# Side-chain substitutions in a minibinder against Arabidopsis HCS1

The target is chloroplastic biotin--protein ligase 1 (HCS1) from Arabidopsis thaliana.

Target sequence: AMESDASCSLVLCGKSSVETEVAKGLKNKNSLKLPDNTKVSLILESEAKNLVKDDDNSFNLSLFMNSIITHRFGRFLIWSPRLSSTHDVVSHNFSELPVGSVCVTDIQFKGRGRTKNVWESPKGCLMYSFTLEMEDGRVVPLIQYVVSLAVTEAVKDVCDKKGLPYIDVKIKWPNDLYVNGLKVGGILCTSTYRSKKFNVSVGVGLNVDNGQPTTCLNAVLKGMAPESNLLKREEILGAFFHKFEKFFDLFMDQGFKSLEELYYRTWLHSEQRVIVEDKVEDQVVQNVVTIQGLTSSGYLLAVGDDNQMYELHPDGNSFDFFKGLVRRKI

Starting binder sequence: MTIKITFKIEAMKMEFEIEITVSDPEELAEIFRWLLELAEKFGADEVEIEVRVEENGKTYKFTIKVSDPEEALRILEEIIKLIKEL

Modelled complex:
Amino acid sequence: AMESDASCSLVLCGKSSVETEVAKGLKNKNSLKLPDNTKVSLILESEAKNLVKDDDNSFNLSLFMNSIITHRFGRFLIWSPRLSSTHDVVSHNFSELPVGSVCVTDIQFKGRGRTKNVWESPKGCLMYSFTLEMEDGRVVPLIQYVVSLAVTEAVKDVCDKKGLPYIDVKIKWPNDLYVNGLKVGGILCTSTYRSKKFNVSVGVGLNVDNGQPTTCLNAVLKGMAPESNLLKREEILGAFFHKFEKFFDLFMDQGFKSLEELYYRTWLHSEQRVIVEDKVEDQVVQNVVTIQGLTSSGYLLAVGDDNQMYELHPDGNSFDFFKGLVRRKI
Amino acid sequence: MTIKITFKIEAMKMEFEIEITVSDPEELAEIFRWLLELAEKFGADEVEIEVRVEENGKTYKFTIKVSDPEEALRILEEIIKLIKEL
Repeated sequence: AMESDASCSLVLCGKSSVETEVAKGLKNKNSLKLPDNTKVSLILESEAKNLVKDDDNSFNLSLFMNSIITHRFGRFLIWSPRLSSTHDVVSHNFSELPVGSVCVTDIQFKGRGRTKNVWESPKGCLMYSFTLEMEDGRVVPLIQYVVSLAVTEAVKDVCDKKGLPYIDVKIKWPNDLYVNGLKVGGILCTSTYRSKKFNVSVGVGLNVDNGQPTTCLNAVLKGMAPESNLLKREEILGAFFHKFEKFFDLFMDQGFKSLEELYYRTWLHSEQRVIVEDKVEDQVVQNVVTIQGLTSSGYLLAVGDDNQMYELHPDGNSFDFFKGLVRRKI
Repeated sequence: MTIKITFKIEAMKMEFEIEITVSDPEELAEIFRWLLELAEKFGADEVEIEVRVEENGKTYKFTIKVSDPEEALRILEEIIKLIKEL
């Protein structure tokens, strides 16, 4: 036997009878595939007694589905207790799944070496990926800002509805989420173009109830209100899709401009002064600029002390938020 | 003939990958221009394009990694000529 003996169980759950019939069809055809010849077993929620009765910290499918009020996003869910990538599930099977389908896992992991090191992330992190379609490729990368906004507004909404203190989740350009200077989440987007449409797959990780690697929302909440009810991943995800569907419709109808005012209220960089470092002939040259917002392309718009406008293109490790330093790539 | 184009850029720390499949090589010039315009719109410093052609049971692969749009277009035009001669 070869490495192809790896296997994965995917639990399928629909909001209504329409999505449940889709799940039955997928199971009957055994239609979903994963990379690396991983064998996939499709299980309907009604059949998943052993998986859905895990410890308290397992994702509660019924709690999530009861929270869904959307018309498109989040109505078809794929869950597994452990996956290498929720993103691979939805992106590899994009054409087989209803658009707006979401894949969630309790643990997302990577192997290290083929036979020696395997490690897993702790439970409690909200790890999910979902799909959407767009027609205009020029605005596809801006979707990550819409997603970021929907995450921050979902956390705010859940806290408000539960009478909890406000958790000030901030957006760090381009795709990170922060609380109190510590990262609590991140976003990853990919797309495939087919038949004049961009098939977009969005992955999100949000530290809700995991203690590591940095901080999580419930740790912040306990510091503010020790006796409060804690946040549940299922509640946040439901609120996320409610906010995202609304924001996505606005974005597609009116462009990102329609969301900018709300976005900048949660953005870390409003009027942030940063030092832009360039290497010129082996010397470091530093200039101070003030960040104003996003350009139409989605990069950073800044103004220098000379009142000139700049578009900043930080990449990889070139933006050190804590030092206010942007290094240009050579 | 089956022609698969994989176009990859990274912009704003987001991975952006476009896969296009066509059967008519006459469509390639317009597709390549469109992809390069997209890379320019997002300020990508480097583009990676893989063109995979399947014809008569054979597979041909062309890979381009360039930072200059004019050079990229010229190279892609040469690749189109090669594909049309298959």

All structures and binding outcomes described here are computed predictions, and none comes from an experiment.

## 1. F16L

Binder F16, on strand 2, rests against target V140 and P141. Once F16L is introduced, the design is predicted to bind far more tightly, and it becomes the best design so far.

L16 meets a different patch, target S191, T192 and F198. Binder L38 also reaches target F198, while binder W34 loses it. The smaller aliphatic side chain probably lets strand 2 settle against the target's own strand more easily than a rigid ring does.

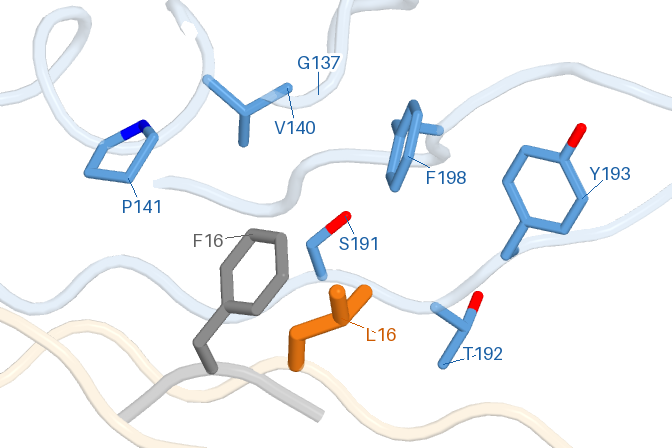
F16L near target V140, P141, S191 and F198, with the old side chain gray, the new one orange and target residues blue. Dashes in these pictures mark polar contacts in a single prediction; the text follows the consensus of the predictions, so the two can differ.

## 2. L16I/F42Y

Binder L16 touches target S191, T192 and F198, and F42, on binder helix 1, touches target V140 and P141. The prediction places L16I/F42Y above the best design so far, so both substitutions are carried forward.

I16 exchanges target T192 for P141. Y42 lies against target G137 and P141, hydrogen-bonds to the G137 backbone, and bonds through its own backbone to target Y299. Beta-branched isoleucine suits a strand, and tyrosine adds a polar anchor, so either could explain the gain.

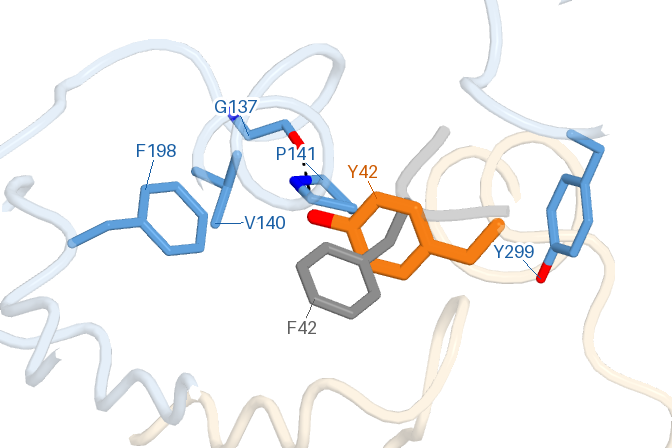
F42Y beside target G137, P141 and Y299.

## 3. M12L/Y42F

Binder M12 reaches from a loop to target P141, W173, G298 and Y299, while binder Y42 bonds to target G137. The computed verdict on M12L/Y42F is reduced binding, and the variant is set aside.

L12 keeps methionine's partners and adds target Y145. F42 touches target R138 but has no hydroxyl for the G137 bond. That missing bond or leucine's branched shape may be responsible. Notice that added contacts need not mean a better design.

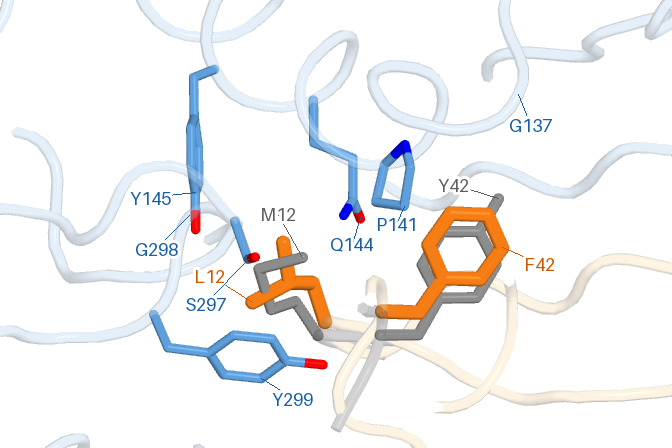
M12L/Y42F among target G137, P141, Y145 and Y299.

## 4. L38F/Y42F

Binder L38, on helix 1, lies against target G137 and R138, one turn from binder Y42 and its bond to G137. The predicted effect of L38F/Y42F is a large loss of binding, and neither substitution is kept.

F38 touches target G137 and F198, F42 lacks the hydroxyl bond, and the binder shifts. Binder A11 leaves target P141, and binder I16 and I18 leave target F198. The ring at 38 may displace strand 2, though its effect cannot be separated from that of Y42F.

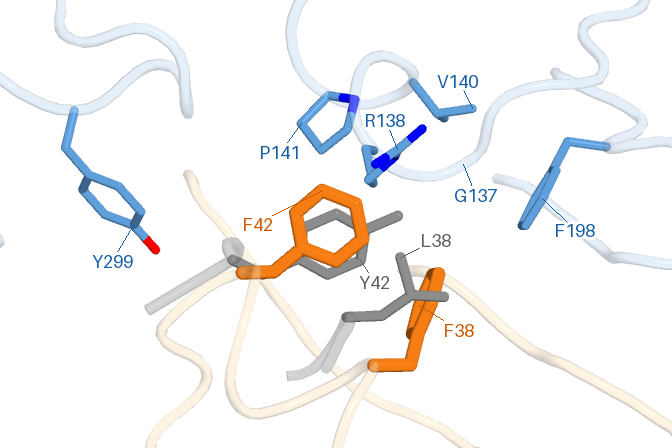
L38F/Y42F with target G137, R138, P141 and F198.

## 5. A11S/Y42F

Binder A11, on strand 1, touches target P141, as does binder Y42. Once A11S/Y42F is introduced, the modelled binding becomes far weaker, so variant 2 remains the best design so far.

The binder adopts a different pose, in which S11 has no stable partner and F42 meets target L142. A polar hydroxyl may suit the proline ring poorly, but the simultaneous loss of the tyrosine anchor could also contribute.

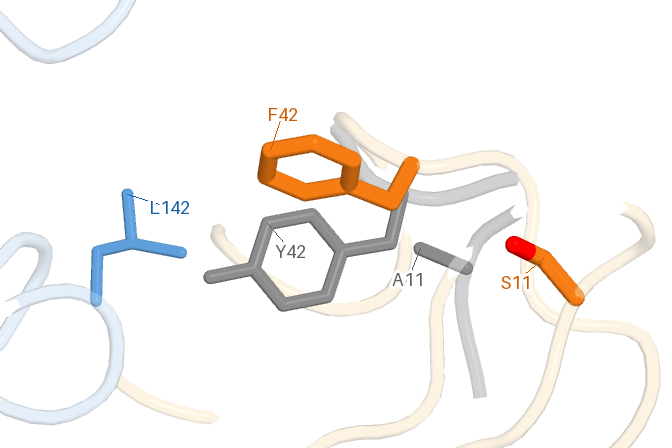
A11S/Y42F near target L142, with the old binder superimposed on the new pose.

## 6. L38M/Y42F

The starting point is again binder L38 against target G137 and R138, with binder Y42 bonded to G137. The calculation puts L38M/Y42F far below the best design so far, and the pair is dropped.

M38 contacts target F198 instead, and F42 stays on target G137 and P141 without the hydroxyl bond. Binder W34 loses target F198, and binder K41 comes close to the like charge of target R138. Methionine may compete with tryptophan for space, with charge repulsion possibly adding to the cost.

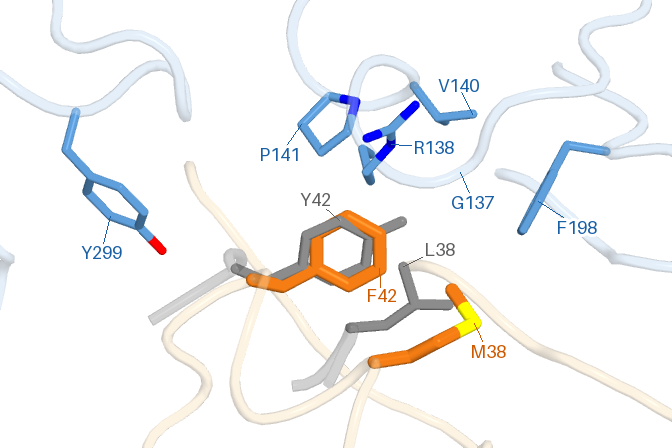
L38M/Y42F beside target G137, R138 and F198.

## 7. K41Y/Y42F

Binder K41, on helix 1, touches target R138 and S297, and its neighbor Y42 bonds to target G137 and Y299. The verdict on K41Y/Y42F is slightly improved predicted binding, and this becomes the best design so far.

Y41 still touches target R138 and S297, while F42 spreads over target G137, R138, P141 and S297. The hydrogen bonds at both positions disappear. A neutral ring is plausibly a better neighbor for arginine than a positive lysine is, enough to offset those losses. Evidently Y42F can be tolerated in a suitable setting.

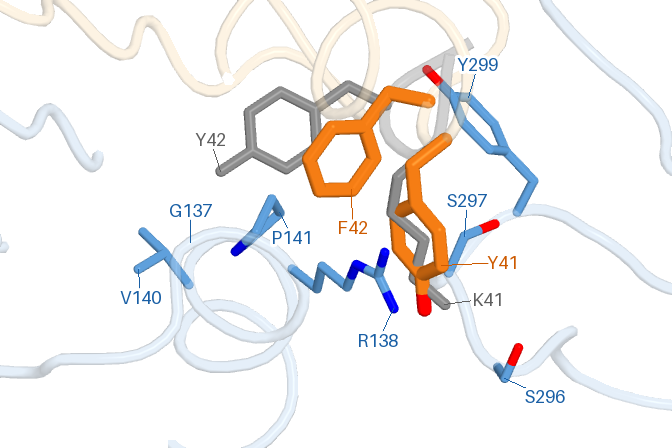
K41Y/Y42F with target G137, R138, P141 and S297.

## 8. K8I/Y41K

Binder K8, on strand 1, has no lasting target contact, whereas Y41 lies against target R138 and S297. The modelled effect of K8I/Y41K is greatly reduced binding, and variant 7 stays.

I8 also lacks a target partner. K41 retains only target R138, binder F42 loses target S297, and binder I16 loses target V140. These changes point to the returning lysine, although an indirect effect of K8I is possible.

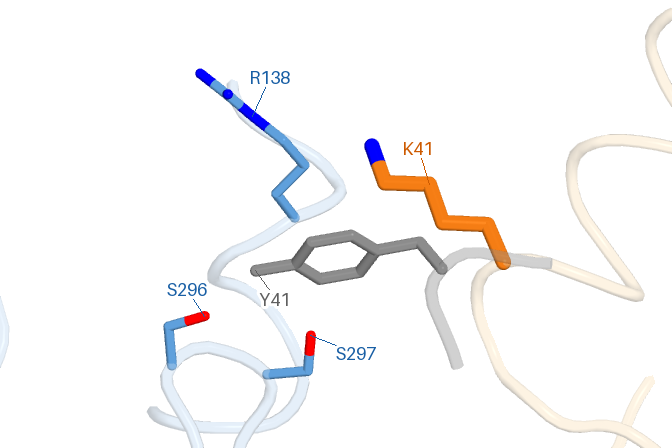
Y41K near target R138, S296 and S297.

## 9. M12Y/E19H/W34L/L38D/F42D

Binder M12 sits by target W173 and Y299, and binder E19, on strand 2, forms a salt bridge with target R194. On binder helix 1, W34 covers target Y193 and F198, while L38 and F42 cover target G137 and R138. Once M12Y/E19H/W34L/L38D/F42D is introduced, predicted binding is far weaker, and all five are discarded.

The binder cannot be placed reliably, so there are no new contacts to interpret. Burying aspartates where hydrophobic residues sat is probably costly, but no single substitution can be blamed.

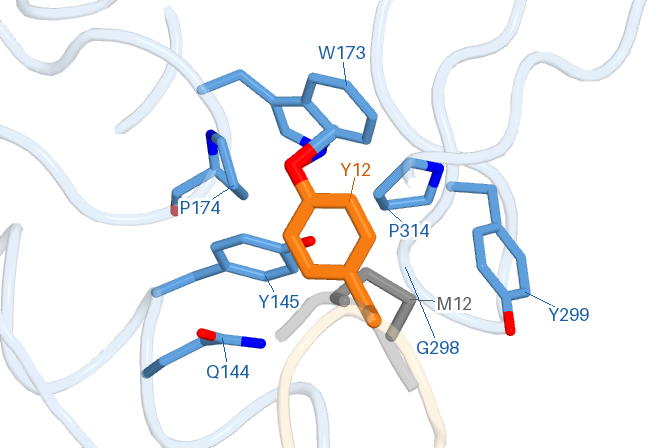
M12Y with target Q144, W173, G298 and Y299.

## 10. W34E/Y41K

Binder W34 leans on target Y193 and F198, and binder Y41 on target R138 and S297. The prediction ranks W34E/Y41K far below the best design so far, which is retained.

Neither E34 nor K41 holds a stable contact, and binder I18 loses target F198. A charged glutamate seems a poor replacement for a broad ring on an aromatic patch. However, variant 8 also contains Y41K and falls far without W34E, so the glutamate's share is uncertain.

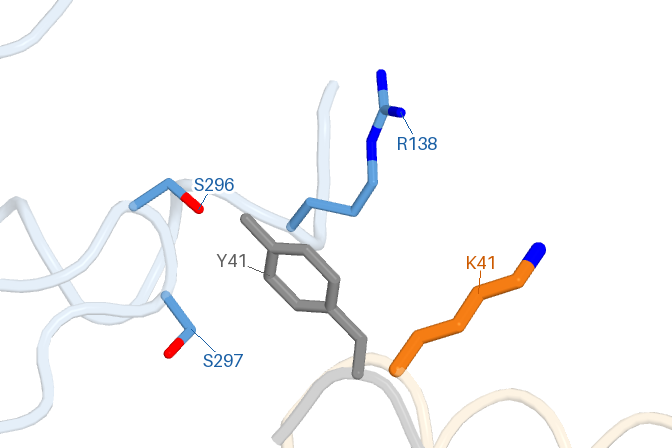
Y41K beside target R138, S296 and S297.

## 11. L38W/Y41K

Binder L38 and Y41 share target R138 and also touch target G137 and S297, respectively. The computed verdict on L38W/Y41K is sharply reduced binding, and the variant is rejected.

W38 only grazes target G137, and K41 only grazes target R138. Binder E15 gains a backbone bond with target C189, but binder A11, I16 and I18 all lose hydrophobic contacts. Tryptophan may be too bulky here, with Y41K again clouding the comparison.

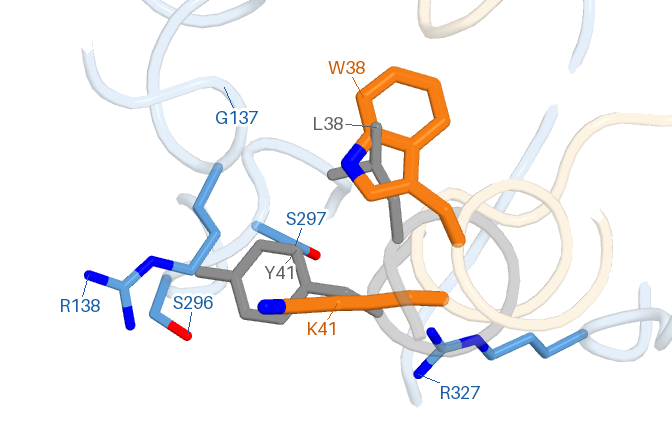
L38W/Y41K among target G137, R138 and S297.

## 12. M1S/Y41W/L82R

Binder Y41 touches target R138 and S297, while the binder's N-terminal M1 and helix 2 residue L82 have no regular target partners. The predicted effect of M1S/Y41W/L82R leaves binding comparable to that of variant 7, which remains the best design so far.

W41 adds target S296 and hydrogen-bonds to the backbone of target R138, and its own backbone bonds to target S297. S1 and R82 stay out of the interface. Binder F42 loses target S297, which may offset the tryptophan's new interactions.

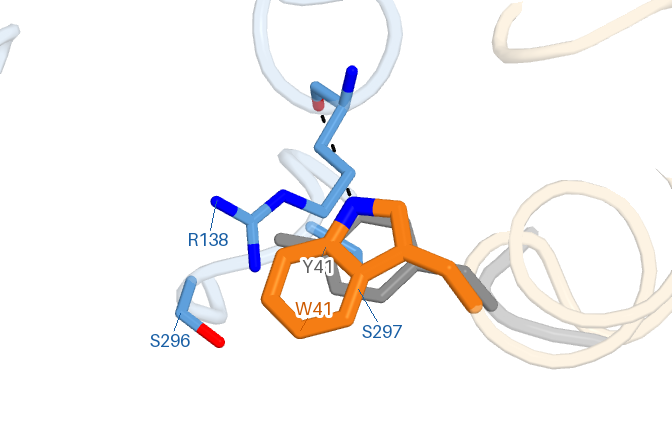
Y41W with target R138, S296 and S297.

## 13. T6R/T21E/Y41W/R52E/L82R

Binder T6, T21 and R52 lie on strands 1, 2 and 3 and, like L82, make no persistent target contact. Binder Y41 still touches target R138 and S297. The calculation places T6R/T21E/Y41W/R52E/L82R slightly above the best design so far, and all five are carried forward.

W41 makes the same interactions as in variant 12, and the other new residues remain outside the interface. Since that variant also has Y41W and L82R, the contacts do not clearly explain the small gain. Altered surface charge is one possibility.

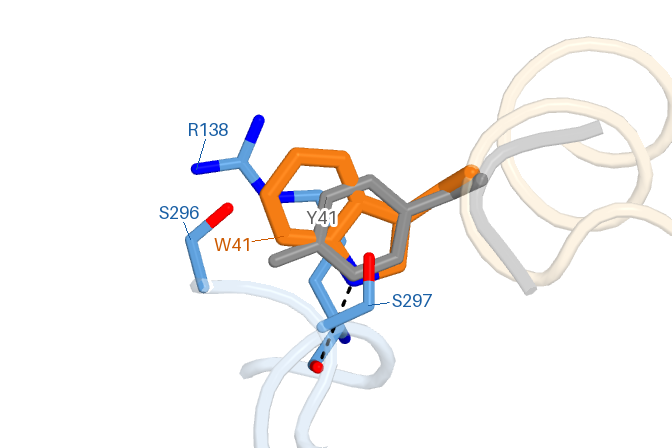
Y41W next to target R138, S296 and S297.

## 14. K13I

Binder K13, in the loop before strand 2, touches target P174. The verdict on K13I is essentially unchanged predicted binding, so lysine stays.

I13 keeps target P174 and adds N175 and P314. Binder M12 gains target Y145 and S297, while binder M14 loses target I143. Position 13 appears tolerant, perhaps because either side chain offers a hydrocarbon surface to the proline.

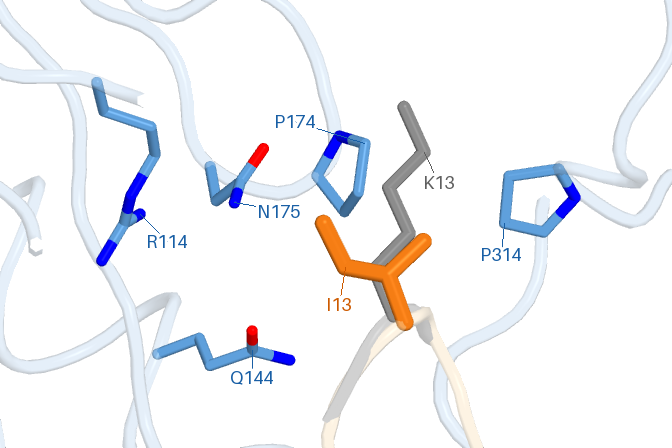
K13I near target P174, N175 and P314.

## 15. M12K

Binder M12 nestles among target P141, W173, G298 and Y299, with its backbone bonded to target Q144. The computed effect of M12K is a large drop in binding, and methionine is kept.

K12 loses target W173 and bonds to the backbone of target S297. Binder A11 leaves target P141, and binder M14 leaves target I143 and Q144. New contacts with target R114 do not compensate. This substitution stands alone, so the loss belongs to it, probably because a charged amine is unfavorable in a largely nonpolar pocket.

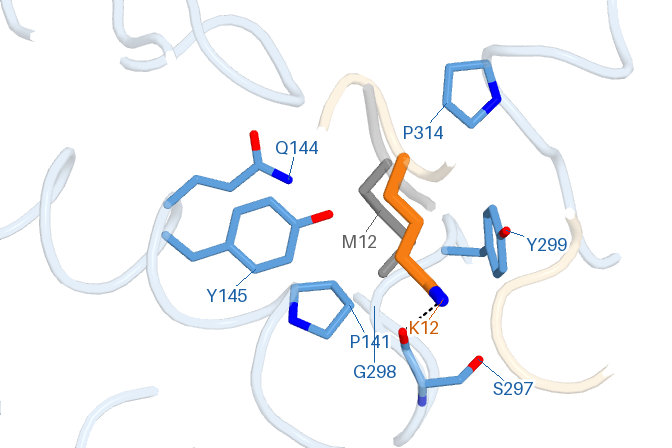
M12K among target P141, Q144, S297 and Y299.

## What the predictions favor on this target

The best design overall is variant 13: MTIKIRFKIEAMKMEIEIEIEVSDPEELAEIFRWLLELAEWFGADEVEIEVEVEENGKTYKFTIKVSDPEEALRILEEIIKRIKEL

It differs from the start by T6R/F16I/T21E/K41W/R52E/L82R and is predicted to bind far better, with a confidently modelled interface.

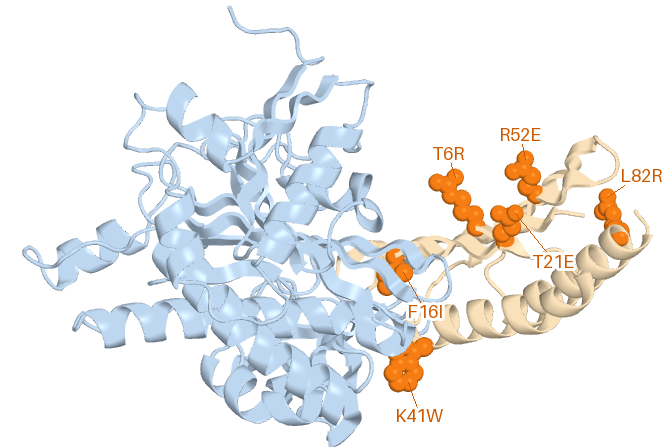
The whole final complex, with the target pale blue, the binder pale orange and side chains that differ from the start as orange spheres.

The predictions favor a binder strand that pairs with the target's strand. Binder E15, E17 and E19 make backbone hydrogen bonds along target S191 and Y193, and E19 adds a salt bridge to target R194. Between and beside them, binder M14, I16, I18 and I20 supply hydrophobic packing. The clearest gain comes at position 16, where leucine far outperforms phenylalanine and isoleucine serves in the final design.

In the binder's loop region, the models favor methionine at 12 against target W173 and, less certainly, alanine at 11. Position 13 accepts lysine or isoleucine. On helix 1, they favor tryptophan at 34, leucine at 38, tyrosine or tryptophan at 41 beside target R138, and phenylalanine or tyrosine at 42.

The predictions argue most directly against lysine at binder position 12. They also disfavor K41 together with F42, a pairing shared by many of the rejected variants. Larger or longer residues at 38, serine at 11, and acidic residues at 34, 38 or 42 look unfavorable too, although each appears only alongside other substitutions.